The starting design is a 90-residue minibinder that lays a short strand alongside a strand of its target and rests two helices on the neighbouring surface. That target is the protein component of ribonuclease P from Cellvibrionales. All structures and binding effects here come from computed models of the complex, not from measurements.

Target sequence: MGGAILPDQRLRGHRRLHASDQFRQVFKNTEVRVAHPKYILLAKCNSVDYARLGIVVGKRHINKASARNVIKRLVRETFRKNIWSESFDVLFLVRSDLTGISKKELTELLEDGWKRLKNKCSKFGKVSG

Starting binder: QNYLKDFDFEFLGDSEPLVKSREEAIEIYLIALKFMLEFAKEVEDEGALEAALFNAGDFYEALKKISEDEEDIREYEEILEEIREIVKSR

A model of the two together, with the target as the first chain:
């Protein structure tokens, strides 16, 4: 029995969504989505062997940069900690003002969102065929 | 110029500008706005509909700020209004 190869460092710079073209392709050709009162997750198959993340936070309703940075950091950290077996580009969109909930609550919401997204991605037929 | 200044778009590990022209920014916002309309047509959940309207409003306002063509702005407004009608009907 050979040892497992751990892909734990693949979220670094190469696992992030890149350039406007990648954003456009996910919006234009969304294949999987998870809706929640606080956020929307969108995903599309990509041609690379790892998941990538893009984050969209409107400034009109979350106008403090520090608040937006906290949200983005938690989204990145929770995404990176997940083990992604699917080759998807993922967009995270804020649905409402998230500044009124604790970091613990936001982390729990995000972890649930990633689980739901992964489940839907696997059922889309990429791996579990 | 930062034509996407009304949003934090985050590309982790890459500092290259997201867009290089006003036209490219308009294209991105319009694709996003149109997606919110299609999303609103497909979902039944009230929270998801409110999320579609929340994001569509932001995309519309950004389009309005950077667009120079009044006919285009009216088309963007019609898309947003269609989303509003879907939300109201549910």
């Amino acid at each position: 029995m050979g040892g497992a190869i751990l892909p734990d460092q693949r979220l670094r710079g190469h696992r992030r969504l890149h350039a406007s073209d990648q954003f456009r392709q996910v919006f234009k050709n969304t294949e999987v989505r998870v809706a929640h009162p606080k956020y929307i997750l969108l995903a599309k198959c990509n041609s690379v062997d790892y998941a990538r993340l893009g984050i969209v936070v409107g400034k009109r309703h979350i106008n403090k940069a520090s608040a937006r940075n906290v949200i983005k950091r938690l989204v990145r950290e929770t995404f990176r900690k997940n083990i992604w077996s699917e080759s998807f580009d993922v967009l995270f969109l804020v649905r409402s003002d998230l500044t009124g909930i604790s970091k613990k609550e936001l982390t729990e919401l995000l972890e649930d969102g990633w689980k739901r997204l992964k489940n839907k991605c696997s059922k889309f037929g990429k791996v579990s065929g | 110029q930062n034509y996407l200044k009304d949003f934090d778009f985050e590309f982790l590990g890459d500092s290259e500008p997201l867009v290089k022209s006003r036209e490219e920014a308009i294209e991105i916002y319009l694709i996003a706005l149109k997606f919110m309309l299609e999303f609103a047509k497909e979902v039944e959940d009230e929270g998801a509909l409110e999320a579609a309207l929340f994001n569509a409003g932001d995309f519309y306002e950004a389009l309005k700020k950077i667009s120079e063509d009044e006919e285009d702005i009216r088309e963007y407004e019609e898309i947003l209004e269609e989303i509003r009608e879907i939300v109201k009907s549910r």

Binder residues D8 and E10 pair through their backbones with the target's V57 and I55, while their side chains meet basic residues. The first helix covers the target's R24 and F27, and the second reaches its I40, R60 and R95. Each step mutates the parent, the best binder so far.

## Step 1: F11Y and D58S

Binder F11 rests against the target's H18, A19 and F23, while binder D58 forms a salt bridge with target R60 and a hydrogen bond with H61. For F11Y with D58S, the predicted outcome is a loss of affinity. No reliable pose emerges, so either the added hydroxyl or the missing charge could be responsible.

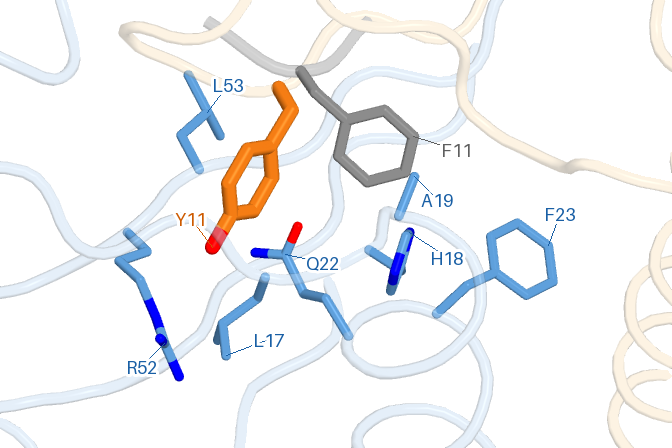
F11Y near target H18, A19 and F23, with the old side chain gray, the new one orange and target residues blue. Dashes in these pictures mark polar contacts in a single prediction; only those that persist from model to model count as bonds in the text.

## Step 2: D8A

Besides pairing with target V57, binder D8 forms salt bridges with the target's K59, R68 and K72. In the D8A variant, the modelled interaction is preserved. Alanine still touches V57, but the salt bridges and nearby backbone bonds disappear. New contacts elsewhere, including binder F11 against target L53, may compensate. The parent stays.

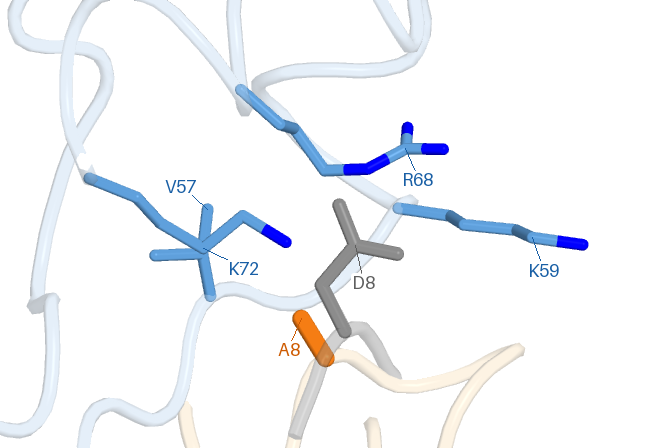
D8A with target V57, K59, R68 and K72.

## Step 3: D6R

Binder D6 makes a backbone hydrogen bond with target K59. With D6R, predicted binding deteriorates versus the parent. The model cannot place this variant with confidence. One plausible reason is repulsion between the arginine and the target's K59 and R60.

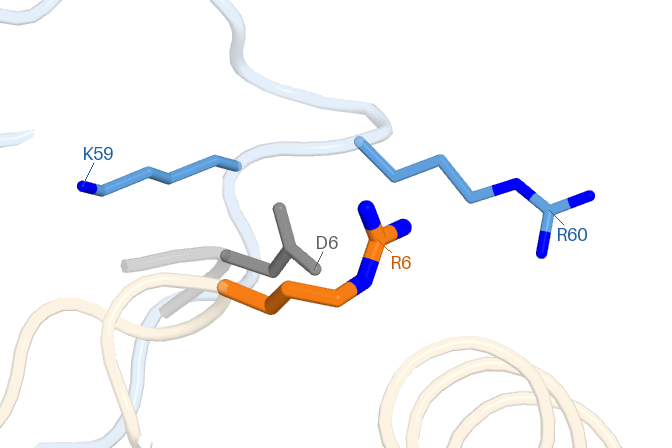
D6R beside target K59 and R60.

## Step 4: L18K

Binder L18, in a loop, lies against the target's A19 and S20. Given L18K, the variant is expected to equal the parent in binding. Lysine only grazes A19, which binder P17 now contacts, suggesting that little depends on this leucine here. The mutation is not kept.

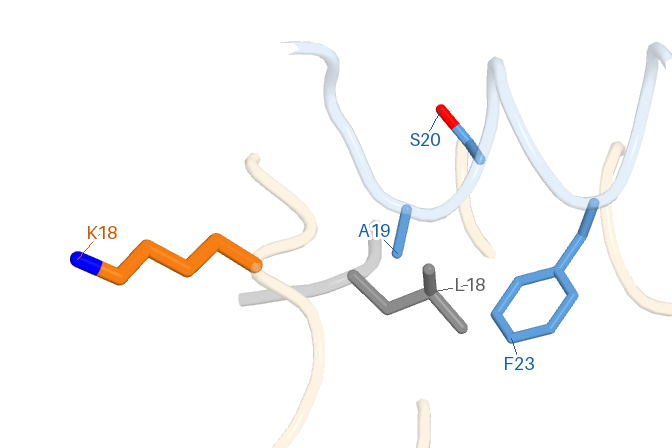
L18K near target A19, S20 and F23.

## Step 5: I31V and E50D

In the first helix, binder I31 touches the target's R24, F27 and K28; in the second, E50 forms a salt bridge with target R95. Shortening both probably makes no difference to predicted binding. Valine reaches the same neighbours, and aspartate touches R95 without the bridge, which therefore seems dispensable. Neither is carried forward.

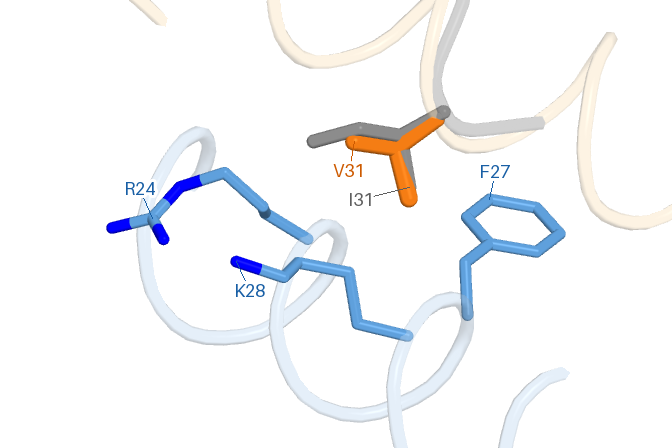
I31V with target R24, F27 and K28.

## Step 6: L12D and A32M

Binder L12 leans on the target's R16 and R76, and binder A32 on target F27. Introduce L12D and A32M, and the model shows no shift in binding. Aspartate gains no salt bridge and merely brushes R16, while methionine keeps the F27 contact. Placing an acid near arginines is apparently not enough, and the parent stands.

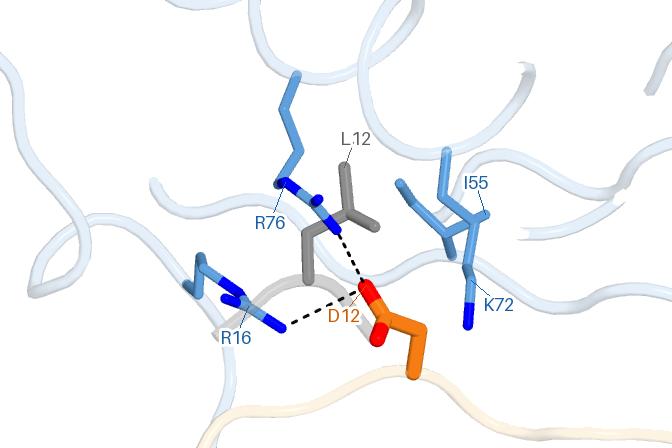
L12D near target R16 and R76, with the old binder laid onto the new pose.

## Step 7: F11M and D58Y

These mutations replace the binder's ring beside target F23 and its acid beside target R60. The predicted outcome is a large loss of affinity. As in step 1, there is no dependable pose, and the two positions cannot be judged separately.

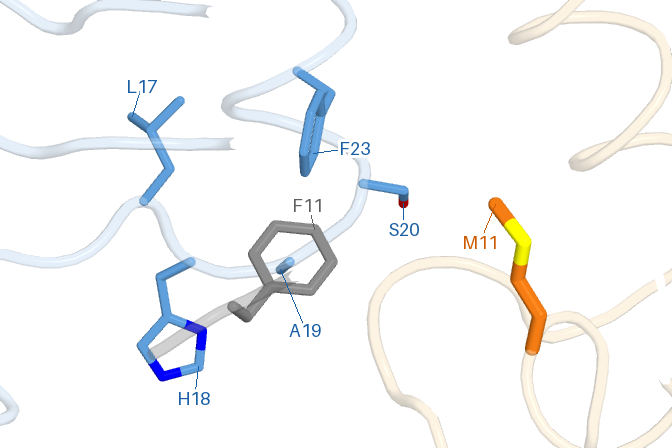
F11M near target H18, A19 and F23, with the variant laid onto the parent's pose.

## Step 8: N55L

Binder N55, in the second helix, hydrogen-bonds to the backbone of target V94. In the N55L variant, the modelled interaction is strengthened. Leucine gives up that bond and settles against the target's I40, L93 and R95. This largely nonpolar patch probably gains more from being covered by hydrocarbon than from a polar bond. N55L joins the parent.

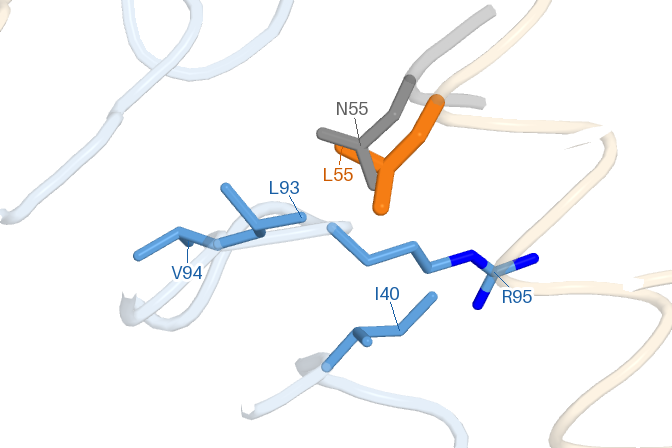
N55L among target I40, L93, V94 and R95.

## Step 9: K20S

Binder K20 sits in a loop with no lasting target contact. With K20S, predicted binding holds steady. Serine makes no lasting contact either, and although binder D14 lets go of target A19, that seems to cost little. The parent is unchanged.

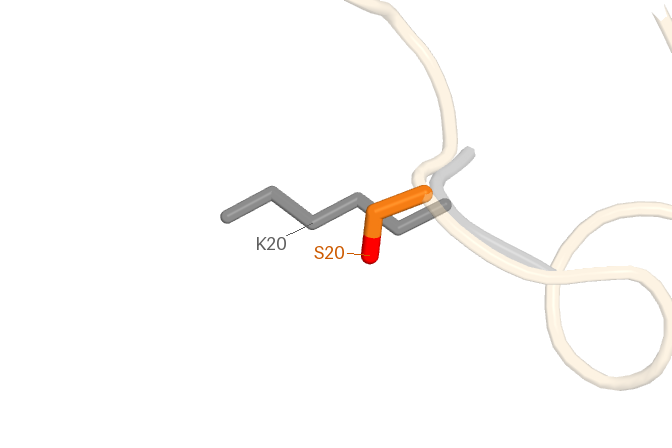
K20S, with no target residue close enough to be drawn.

## Step 10: F11Y and K20S

In this parent, binder F11 nestles among the target's A19, Q22, F23, G54 and L91, while binder K20 remains free. Given F11Y and K20S, the variant is expected to fall short of the parent. Tyrosine retains only A19 and F23. Since K20S alone is neutral, F11Y is the likely cause, perhaps because its hydroxyl fits poorly with the loop in this arrangement.

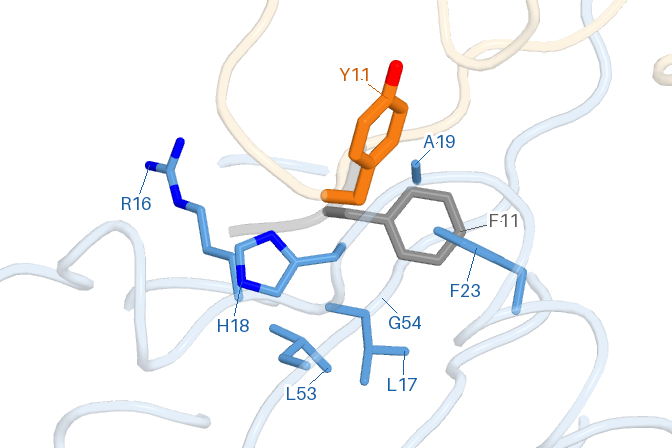
F11Y near target A19, F23 and G54.

## Step 11: A51D

Binder A51 sits against the target's I40 and R95. A51D is predicted to impair binding severely. Aspartate loses I40 and only skims the target's H36, P37 and R95, forming no salt bridge. A close-fitting spot like this probably has little room for a charged group that needs water around it.

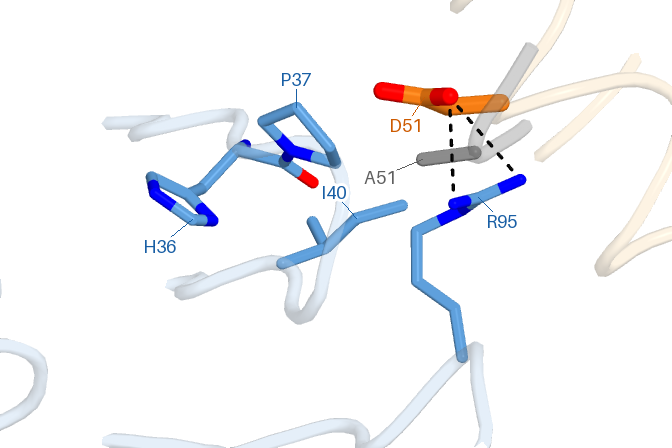
A51D with target H36, P37, I40 and R95.

## Step 12: L12G and I28L

Binder L12 now shares a backbone hydrogen bond with target L53 and touches R76, while binder I28 contacts the target's F23 and R24. Introduce L12G and I28L, and what you get is a large improvement in predicted binding.

Glycine bonds to the backbone of target L17 instead, and L28 adds target F27 to its contacts. Binder E10 gains a salt bridge with target R16, and binder F11 leaves the target's A19, G54 and L91. Glycine's flexibility may let the loop resettle while leucine fits the aromatic patch better, but neither is tested alone. Both are kept.

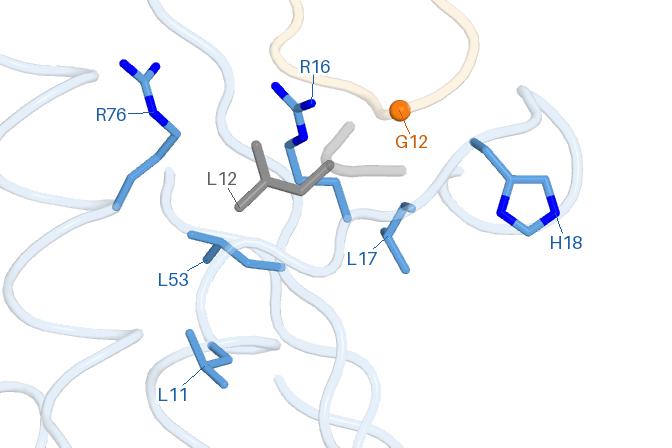
L12G near target R16, L17, L53 and R76.

## Step 13: F11Y and I31A

Binder F11 now touches the target's H18 and F23, and binder I31 its R24 and F27. For F11Y with I31A, the predicted outcome is a gain of affinity.

Tyrosine keeps F23, while alanine contacts R24, F27 and K28. Binder F35 also reaches target I40, and binder A48 reaches target A35. A smaller residue 31 may let the helices sit closer, and the rearranged loop may now tolerate tyrosine. The credit cannot be divided, and both mutations enter the parent.

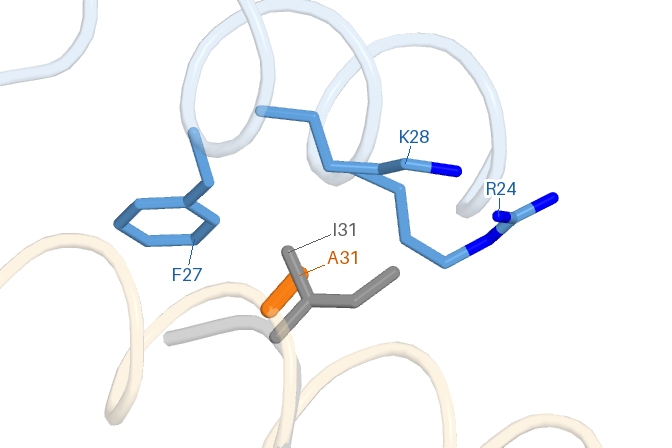
I31A with target R24, F27 and K28.

## Step 14: A48G

Binder A48 rests its methyl group on target A35. In the A48G variant, the computed interaction is preserved. Glycine makes only glancing contact with the target's A35, H36 and P37, so the methyl seems to contribute little. The parent keeps alanine.

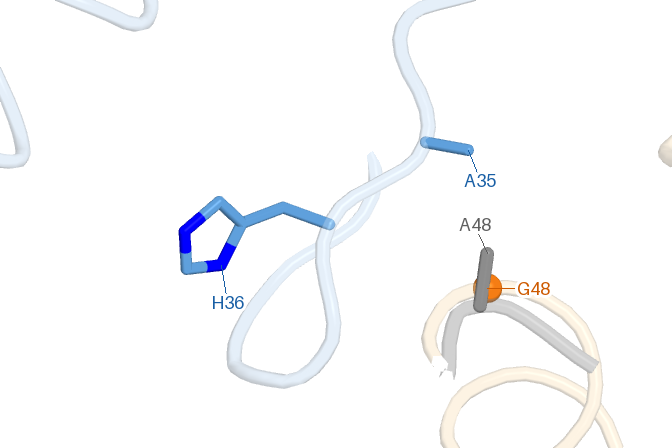
A48G beside target A35 and H36.

## Step 15: V19Q and E27M

Binder V19 just brushes target S20, and binder E27 does the same to target R24. With V19Q and E27M, predicted binding deteriorates sharply. No trustworthy pose results, and such faint contacts do not explain why. The mutations might disturb the binder's own fold or its charge balance.

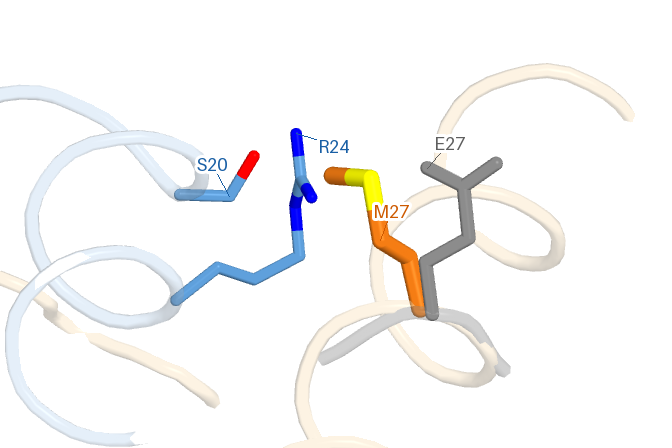
E27M near target S20 and R24, with the variant laid onto the parent's pose.

## Step 16: D6N

Binder D6 still holds its backbone bond to target K59. Given D6N, the variant is expected to match the parent. Asparagine retains that bond. Together with step 3, this suggests that a negative charge is optional here, while a long, positive side chain is unwelcome. D6N is not adopted.

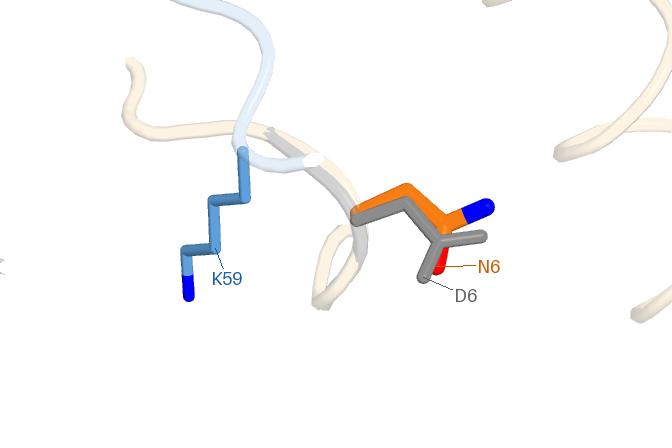
D6N beside target K59.

## Step 17: F9Y and L55Y

Binder F9 lies against the target's F23 and V56, and binder L55 against its I40 and R95. Together, F9Y and L55Y are predicted to impair binding heavily. Y9 keeps its neighbours, and Y55 even hydrogen-bonds to the backbone of target V94. However, binder A31, A48 and F59 lose their contacts with the target's F27, A35 and V56, respectively. Extra bulk may be prying the helices away, though either tyrosine could be responsible.

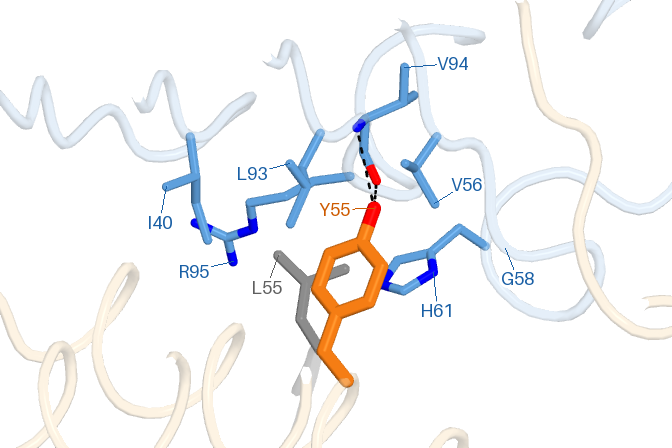
L55Y among target I40, L93, V94 and R95.

## What this target wants

The best design comes from step 13. It carries F11Y, L12G, I28L, I31A and N55L, and is predicted to bind far better than the start, in a confidently modelled pose.

Final binder: QNYLKDFDFEYGGDSEPLVKSREEAIELYLAALKFMLEFAKEVEDEGALEAALFLAGDFYEALKKISEDEEDIREYEEILEEIREIVKSR

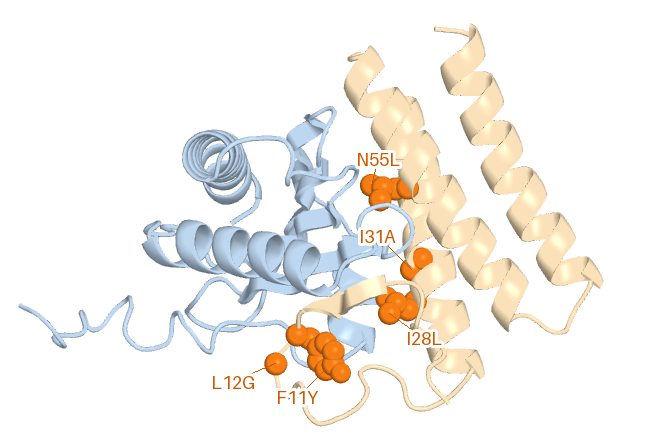
The final complex, with the target pale blue, the binder pale orange and side chains that differ from the start as orange spheres.

The predictions favor a paired strand flanked by well-fitted nonpolar side chains. On that strand, binder F7 and F9 cover target V56, while D8 and E10 face basic residues, although D8 is replaceable in the starting design. A flexible G12, introduced together with L28, accompanies the largest predicted gain.

In the first helix, the favored arrangement sets binder L28, a small A31 and aromatic F35 around target F27, with F35 and F39 also covering target I40. The second helix does best with a small, uncharged residue at 51 and leucine at 55. Binder D58 keeps its bridge to target R60, but is never tested alone.

The models argue against arginine at binder position 6, aspartate at 51, tyrosines at 9 and 55 together, and V19Q with E27M. Tyrosine at 11 appears to depend on its surroundings. Even on this very basic target, the predicted gains come with changes in packing and loop shape rather than with added acidic residues.